Interviewer: How does a nanobody grip a surface where exposed hydrophobic side chains lie beside a cluster of acids? That is the problem posed by this response regulatory domain-containing protein from an unclassified Bacteriovorax.

The target sequence: MTGKYKFLLVDDEPDIREIYEIFLSNILGKDFKFHFFLNGEECMKFMQNNCTPEDKVFVITDINMPVMDGFTLLKNLKESFQKVEVALCSAYDTNDYKCKGRDLGAIEFLPKPVDFERVASMIEERISS

The starting nanobody: QVQLQESGGGLVQAGGSLRLSCKASGILVSRAIMTWYRQAPGKERELVALINESGRTVTVDSVKGRFTISRDNVQNTVYLEMNNLKPEDTAVYYCNALNQVPKASYWGQGTQVTVSS

In silico complex, binder last:
């Protein structure tokens, strides 16, 4: 609760959910929990219903998703939850995407294929702090 | 066109060994997360083992030390070495290939493994 991070993963590929679960539990332990969403809209609904602006939340989201893409999600999150930390994932590592993400307030831009060890390291830093 | 063809299943006595193969075409196993799943009758499909693009592997606790996933990039094939088989390992085993770029998931048709007591 106080100081405890919530970890949110957003990717429109449902088969990646269990892969995240297995990799992250293997590295971080069986008790590690995260929330998984298939699009940005479901992620925003979760935030609006379960979080306050003071909550520590780390979101890792794909950019190219139907319903609500990662840039729109990032923008909406930062408007309502200014302290939320968002990392963006993309197959397209262009300067335009990196600049747009940074200007909207992303803390990290992760190239695909996602390095699950890197994701686990980012999570571990936040659990430990 | 992407195809995954599992083979190597069959009937084996408890304590025995099998090696499953998943030969891929239309996709490179070295550029996908390759995963073995299994589904026992009346149960949900569960992940058993995976190997990612960099060659890192994970196996679930129930088969740790008994099952080993590996791949051969030249043959474009992923293997599941299953040792000390138990009746609880009886299931249809499926190969999955998950590309992250472009984003896509592909499934094989499955191969039956039956472990008799």
């Amino acid at each position: 609760m106080t100081g405890k991070y919530k970890f949110l993963l957003v990717d429109d590929e449902p088969d990646i959910r269990e892969i995240y679960e297995i990799f992250l539990s293997n590295i971080l332990g069986k008790d590690f929990k995260f929330h998984f969403f298939l699009n940005g809209e479901e992620c925003m609904k979760f935030m609006q219903n379960n979080c306050t602006p003071e909550d520590k939340v780390f979101v890792i989201t794909d950019i190219n998703m139907p319903v609500m893409d990662g840039f729109t999600l990032l923008k909406n999150l930062k408007e309502s939850f200014q302290k939320v930390e968002v990392a963006l994932c993309s197959a397209y590592d262009t300067n335009d995407y990196k600049c747009k993400g940074r200007d909207l307030g992303a803390i990290e831009f992760l190239p695909k294929p996602v390095d699950f060890e890197r994701v686990a390291s980012m999570i571990e830093e936040r659990i430990s702090s | 066109q992407v195809q995954l063809q599992e083979s190597g299943g069959g009937l084996v006595q408890a304590g025995g060994s099998l090696r499953l193969s998943c030969k891929a075409s239309g996709i490179l196993v070295s550029r996908a997360i390759m995963t073995w799943y299994r589904q026992a009758p009346g149960k949900e499909r569960e992940l058993v083992a995976l190997i990612n693009e960099s060659g890192r592997t994970v196996t679930v606790d129930s088969v740790k030390g008994r099952f080993t996933i590996s791949r051969d990039n030249v043959q474009n094939t992923v293997y599941l070495e299953m040792n000390n088989l138990k009746p609880e390992d009886t299931a249809v085993y499926y190969c999955n290939a998950l590309n992250q770029v472009p984003k896509a998931s592909y499934w094989g048709q499955g191969t039956q493994v039956t472990v008799s007591s």

Designer: It has to cover the greasy part while giving any buried charges a partner. The target's helices present Ile16, Ile19, Ile22, Phe23 and Phe116, while its acids include Asp11, Asp12, Glu13, Asp15 and Asp62. All the structures and binding outcomes here are computed, and none is measured. Numbering runs sequentially along each chain and follows no antibody scheme.

Interviewer: Take the binder changes Leu50→Phe and Leu98→Gly. Leu50, in CDR2, rests on the target's Ile19 and Phe23, and Leu98, in CDR3, on Asp15, Ile16 and Ile19.

Designer: That mutant ranks far worse than the start, with no reliable binding pose. Phenylalanine may crowd the helix, and glycine may leave a hollow, but their effects cannot be separated.

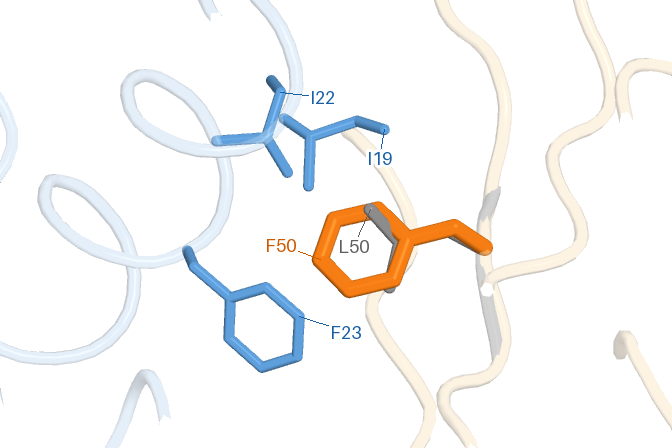
Leu50→Phe, overlaid on the earlier pose near Ile19, Ile22 and Phe23, with the old side chain gray, the new one orange and target residues blue. Only one of the repeated predictions is pictured each time, with dashes for its possible hydrogen bonds; the discussion ignores those that don't recur across predictions.

Interviewer: What about Asn52→Asp alone? This CDR2 asparagine lies against the target's Phe23.

Designer: It ranks better and becomes the working design. The aspartate has much the same shape and still meets Phe23, so its contacts don't explain the gain.

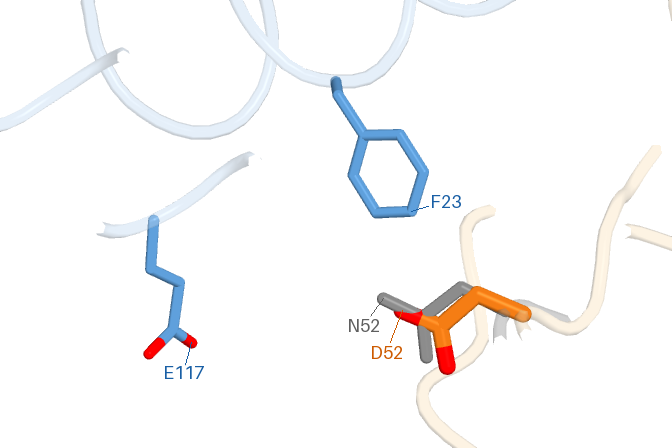
Asn52→Asp with target Phe23 and Glu117.

Interviewer: Staying in CDR2, consider Glu53→Ile with Arg56→Glu. Glu53 touches the target's Pro113, and Arg56 forms salt bridges with Asp115 and Glu117.

Designer: Together they rank far worse. Ile53 still reaches Pro113, but Glu56 puts a negative charge near Glu117, and the binder's Trp107 loses its hydrogen bond to Asp15. Repulsion is a plausible cause, though the isoleucine may contribute.

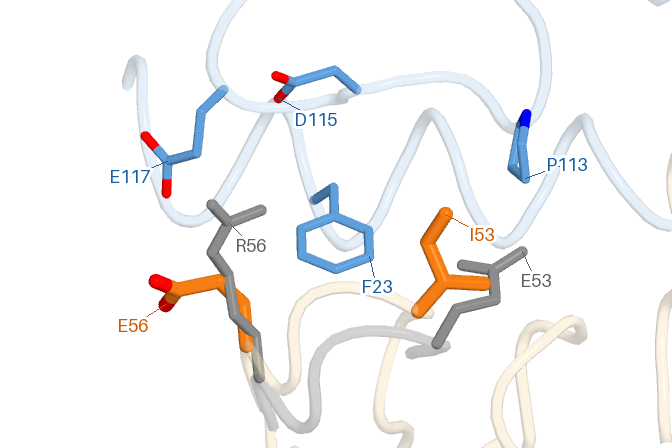
Arg56→Glu and Glu53→Ile with target Phe23, Pro113, Asp115 and Glu117.

Interviewer: And Ile33→Thr with Ser105→Arg? Ile33, in CDR1, covers the target's Ile19 and Phe116. Ser105, in CDR3, hydrogen-bonds to Asp15.

Designer: The pair ranks far worse, and the prediction cannot place the nanobody with confidence. Threonine brings a hydroxyl to a hydrophobic spot, and arginine may be too long for the serine's space. Either could be responsible.

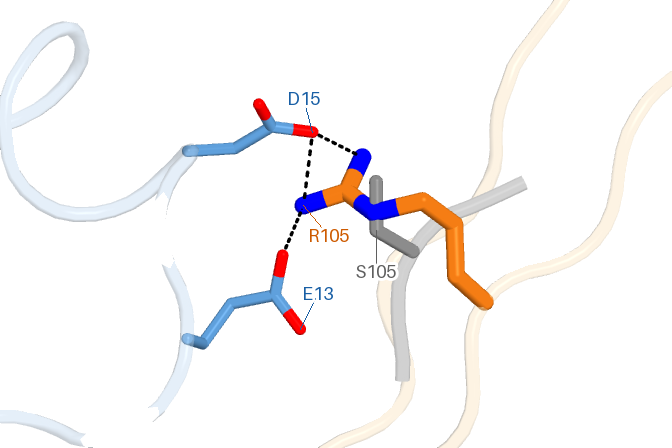
Ser105→Arg with target Glu13 and Asp15.

Interviewer: Suppose that same partner of Asp15 changes by itself, Ser105→Asp.

Designer: Then the mutant ranks worse. The hydrogen bond goes, and the new carboxylate sits near the target's Glu13 and Asp15. The binder's Leu98 also slips off Asp15 and Ile19, and its Lys103 off Glu13. Replacing a hydrogen-bond donor with a like charge probably unsettles the loop.

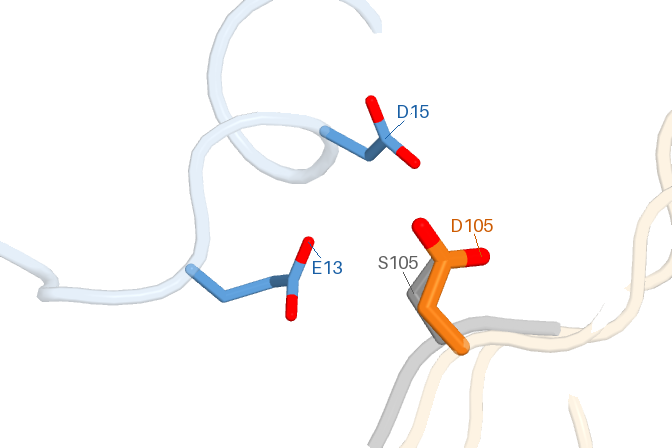
Ser105→Asp with target Glu13 and Asp15.

Interviewer: How does Arg56→Ile fare, at the position that bridges to the target's Asp115 and Glu117?

Designer: It ranks about the same, so the working design stands. Isoleucine only grazes Phe23 and Glu117, and the binder's Glu53 leaves Pro113. The salt bridges thus seem dispensable, perhaps because water competes for these charges. The earlier glutamate mutant more likely suffers from what it adds than from losing arginine.

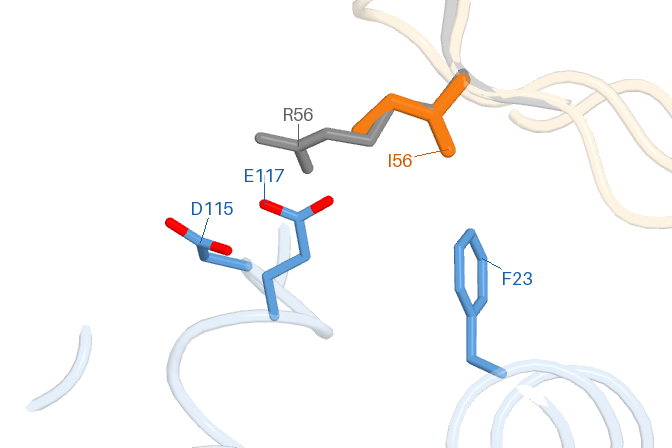
Arg56→Ile with target Phe23, Asp115 and Glu117.

Interviewer: In CDR3, Val101 nestles against the target's Ala91 and Lys112. What happens with Val101→Gln?

Designer: That single change ranks far worse. Glutamine keeps Ala91 but loses Lys112. I infer that this spot suits a compact, nonpolar side chain over a longer one whose amide needs partners.

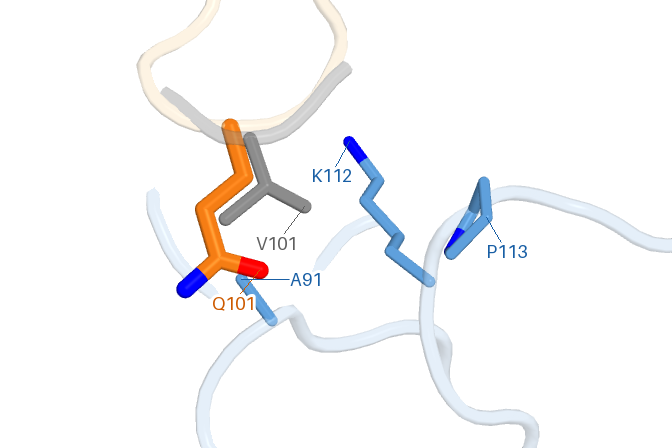
Val101→Gln with target Ala91, Lys112 and Pro113.

Interviewer: Now Asp52→Lys with Ser105→Asn, where the old residues meet the target's Phe23 and Asp15 respectively.

Designer: The mutant ranks far worse, despite new polar contacts. Lys52 keeps Phe23 and bridges to Glu117, while Asn105 hydrogen-bonds to Glu13 and Asp15. However, the binder's Leu98 loses Ile19, Lys103 loses Glu13, and Trp107 loses its bond to Asp15. The new pairings may come at the expense of the surrounding fit.

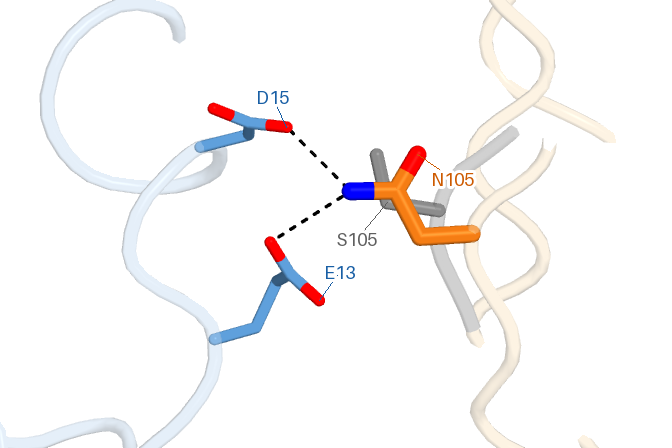
Ser105→Asn with target Glu13 and Asp15.

Interviewer: What of Arg56→Ser with Leu98→Val? Arg56 has its salt bridges, and Leu98 in the working design spans the target's Glu13, Asp15, Ile16 and Ile19.

Designer: The ranking is essentially unchanged, and neither change is kept. Ser56 just brushes Phe23, and Val98 holds only Ile19. This again suggests that the arginine is optional, and that a smaller hydrophobic residue can serve at position 98.

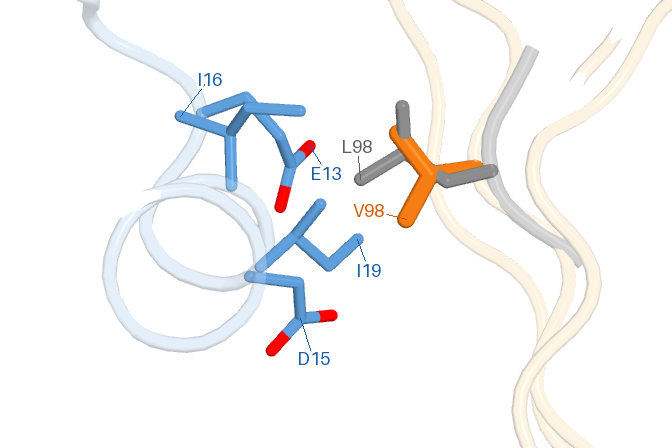
Leu98→Val with target Glu13, Asp15, Ile16 and Ile19.

Interviewer: Consider Asn96→Arg and Gln100→Phe in CDR3. Asn96 hardly reaches the target's Asp15. Gln100 lies along Pro113 and Val114, hydrogen-bonding to the Val114 backbone.

Designer: This combination ranks far worse. Arg96 gains a salt bridge with Asp15, but Phe100 shifts to Ile16 and Lys112, and its ring cannot make the backbone bond. The binder's Ile33 also loses Phe116, Leu98 loses Asp15, and Val101 loses Lys112. The missing bond or the added bulk could each be the cause.

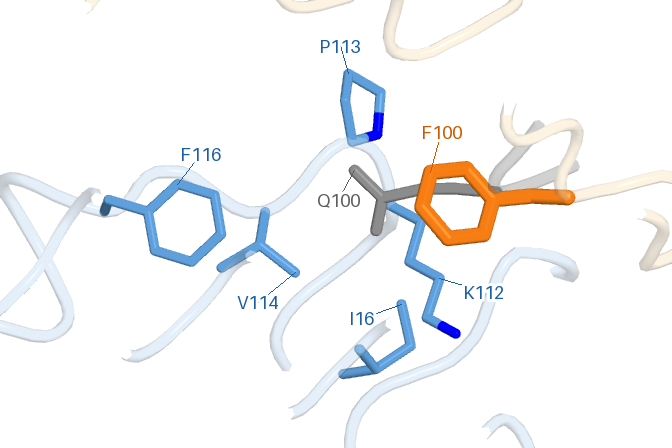
Gln100→Phe with target Ile16, Lys112, Pro113, Val114 and Phe116.

Interviewer: How about Arg31→Leu in CDR1 with Asn99→Arg in CDR3? Neither old residue has a lasting contact with the target.

Designer: The mutant ranks better, and both changes join the working design. The new residues make no consistent contact either, so the interface offers no explanation. An effect on loop shape or charge distribution is only a guess.

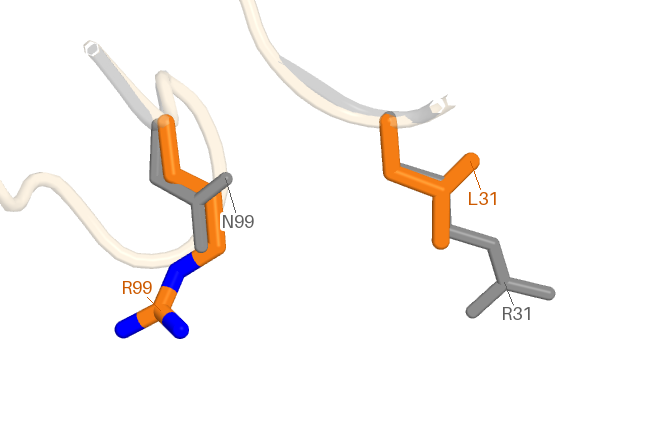
Arg31→Leu and Asn99→Arg, with no target residue close enough to draw.

Interviewer: Take Val58→Leu with Ala104→Gly. Val58, in CDR2, sits on the target's Ile22, Phe23 and Asn26, while Ala104, in CDR3, skims Glu13.

Designer: These rank better too, and both are carried forward. Leu58 meets the same residues and Gly104 still skims Glu13, although the binder's Leu50 loses Ile22 and Leu98 loses Ile19. Leucine may cover the helix more fully, or glycine may relax the loop. Neither can claim the credit alone.

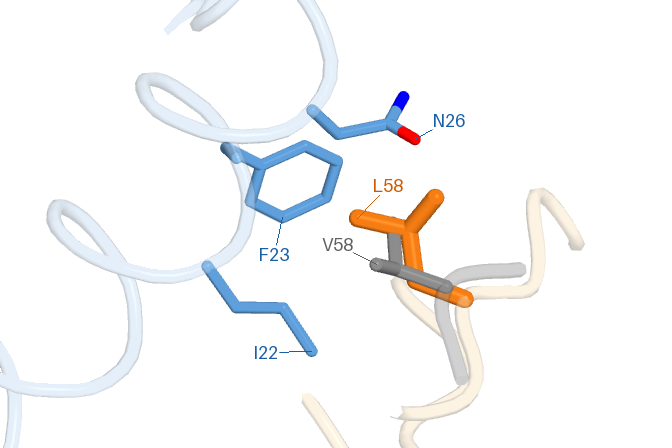
Val58→Leu with target Ile22, Phe23 and Asn26.

Interviewer: And Leu58→Ala with Ser105→His, changing that cover over the target's helix and the hydrogen-bond donor to Asp15?

Designer: Against the working design, it ranks far worse. Ala58 retains only Phe23. His105 still bonds to Asp15, and Arg56 regains its bridge to Asp115, but Leu98 loses Asp15 and Ile16, and Lys103 loses its bridge to Asp11. Thinner hydrophobic cover and a crowded CDR3 may both count.

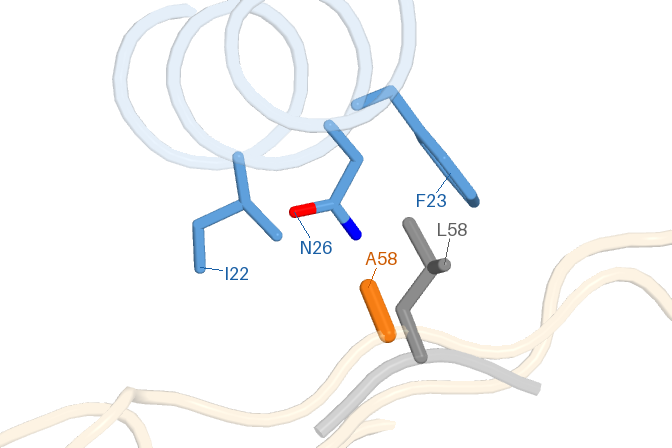
Leu58→Ala with target Ile22, Phe23 and Asn26.

Interviewer: What if Leu58→Ala, on that same patch, comes with Pro102→Thr? This CDR3 proline makes no regular contact with the target.

Designer: The result ranks worse. Ala58 touches Ile22 and Phe23 but misses Asn26, and Thr102 stays clear of the target. Leu50 picks up Ile22 and Arg56 bridges to Asp115, while Lys103 loses its Asp11 bridge and its snug fit against Asp12, and Trp107 its bond to Asp15. Both alanine mutants fall behind, which hints that size matters at 58, though losing proline may also loosen the loop.

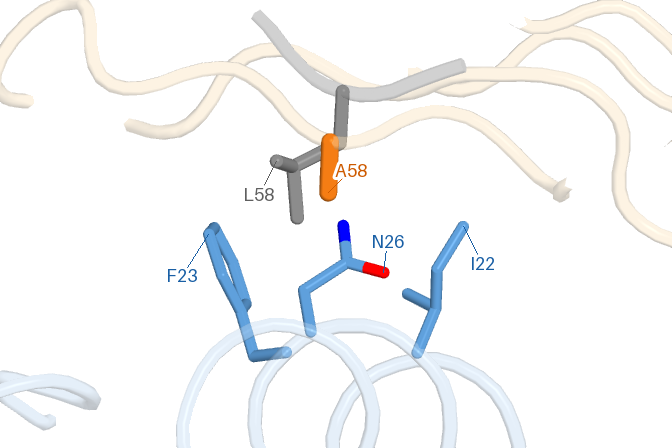
Leu58→Ala with target Ile22, Phe23 and Asn26.

Interviewer: Then Gln100→Leu with Lys103→Gly. Gln100 bonds to the target's Val114 backbone. Lys103 forms salt bridges with Asp11, Asp12 and Asp62, though it is also near the target's Lys112.

Designer: That ranks far worse. Leu100 lies against Ile16 and Pro113 without the backbone bond, and Gly103 has no stable contact, leaving the acid cluster without its binder partner. Both losses are likely costly, but their shares are unknown.

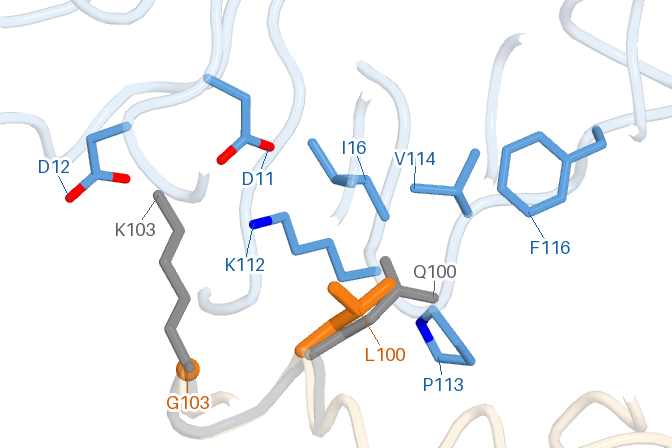
Gln100→Leu and Lys103→Gly with target Asp11, Asp12, Ile16, Lys112, Pro113, Val114 and Phe116.

Interviewer: What about Asp52→Thr, against the target's Phe23, with Ser105→Arg, at the hydrogen bond to Asp15?

Designer: This mutant also ranks far worse. Thr52 keeps Phe23, and Arg105 forms a salt bridge with Asp15, but the binder's Trp107 loses contact with that aspartate. Every replacement at 105 is larger than serine and appears in a mutant that ranks lower, suggesting limited room, although only the aspartate is tried alone.

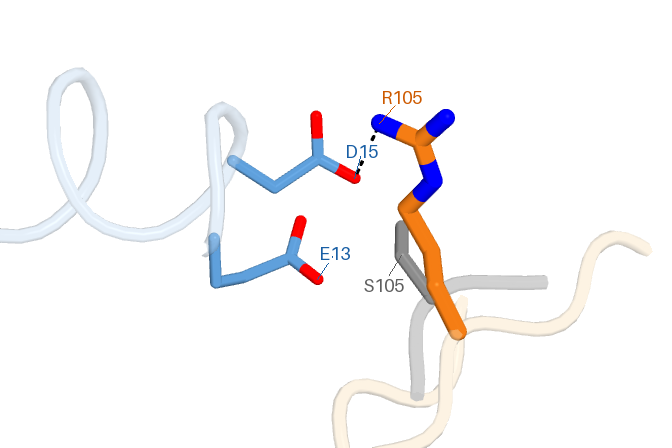
Ser105→Arg with target Glu13 and Asp15.

Interviewer: Which design comes out best overall?

Designer: The working design carrying Arg31→Leu, Asn52→Asp, Val58→Leu, Asn99→Arg and Ala104→Gly. It ranks far better than the start, and its interface is predicted with confidence.

Its sequence: QVQLQESGGGLVQAGGSLRLSCKASGILVSLAIMTWYRQAPGKERELVALIDESGRTLTVDSVKGRFTISRDNVQNTVYLEMNNLKPEDTAVYYCNALRQVPKGSYWGQGTQVTVSS

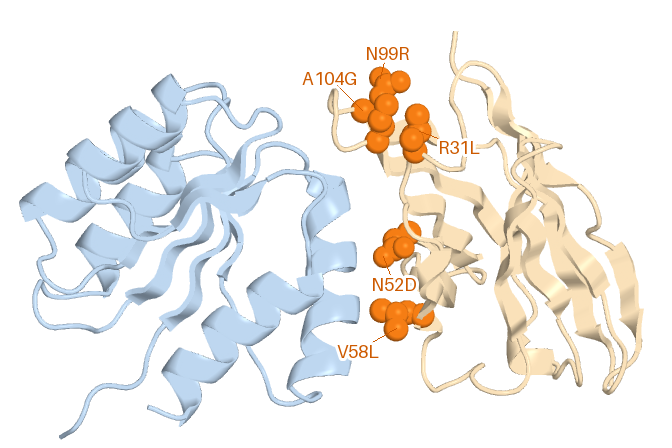
The final complex, with the target pale blue, the binder pale orange and the side chains that differ from the start as orange spheres.

Interviewer: So what does this target want from a binder?

Designer: The predictions favor aliphatic cover over the target's Ile16, Ile19, Ile22, Phe23 and Phe116, supplied by the binder's Ile33, Leu47, Leu50, Leu58 and Leu98. Beside Phe23, they prefer aspartate to asparagine at 52. In CDR3 they favor Gln100 bonding to the Val114 backbone, compact Val101 against Ala91 and Lys112, and Lys103 among Asp11, Asp12 and Asp62. Small Ser105 shares Asp15 with framework Trp107, and framework Asp61 pairs with the target's Lys30. Support is most direct at 52, 101 and 105, since the rest comes from paired changes or contacts alone.

Position 56 appears to tolerate neutral side chains. The predictions argue against placing acids opposite Asp15 or, less certainly, Glu117, and against enlarging 105, putting a long polar residue at 101, or shrinking 58 to alanine. Nor do they reward a new salt bridge that arrives with the loss of existing contacts.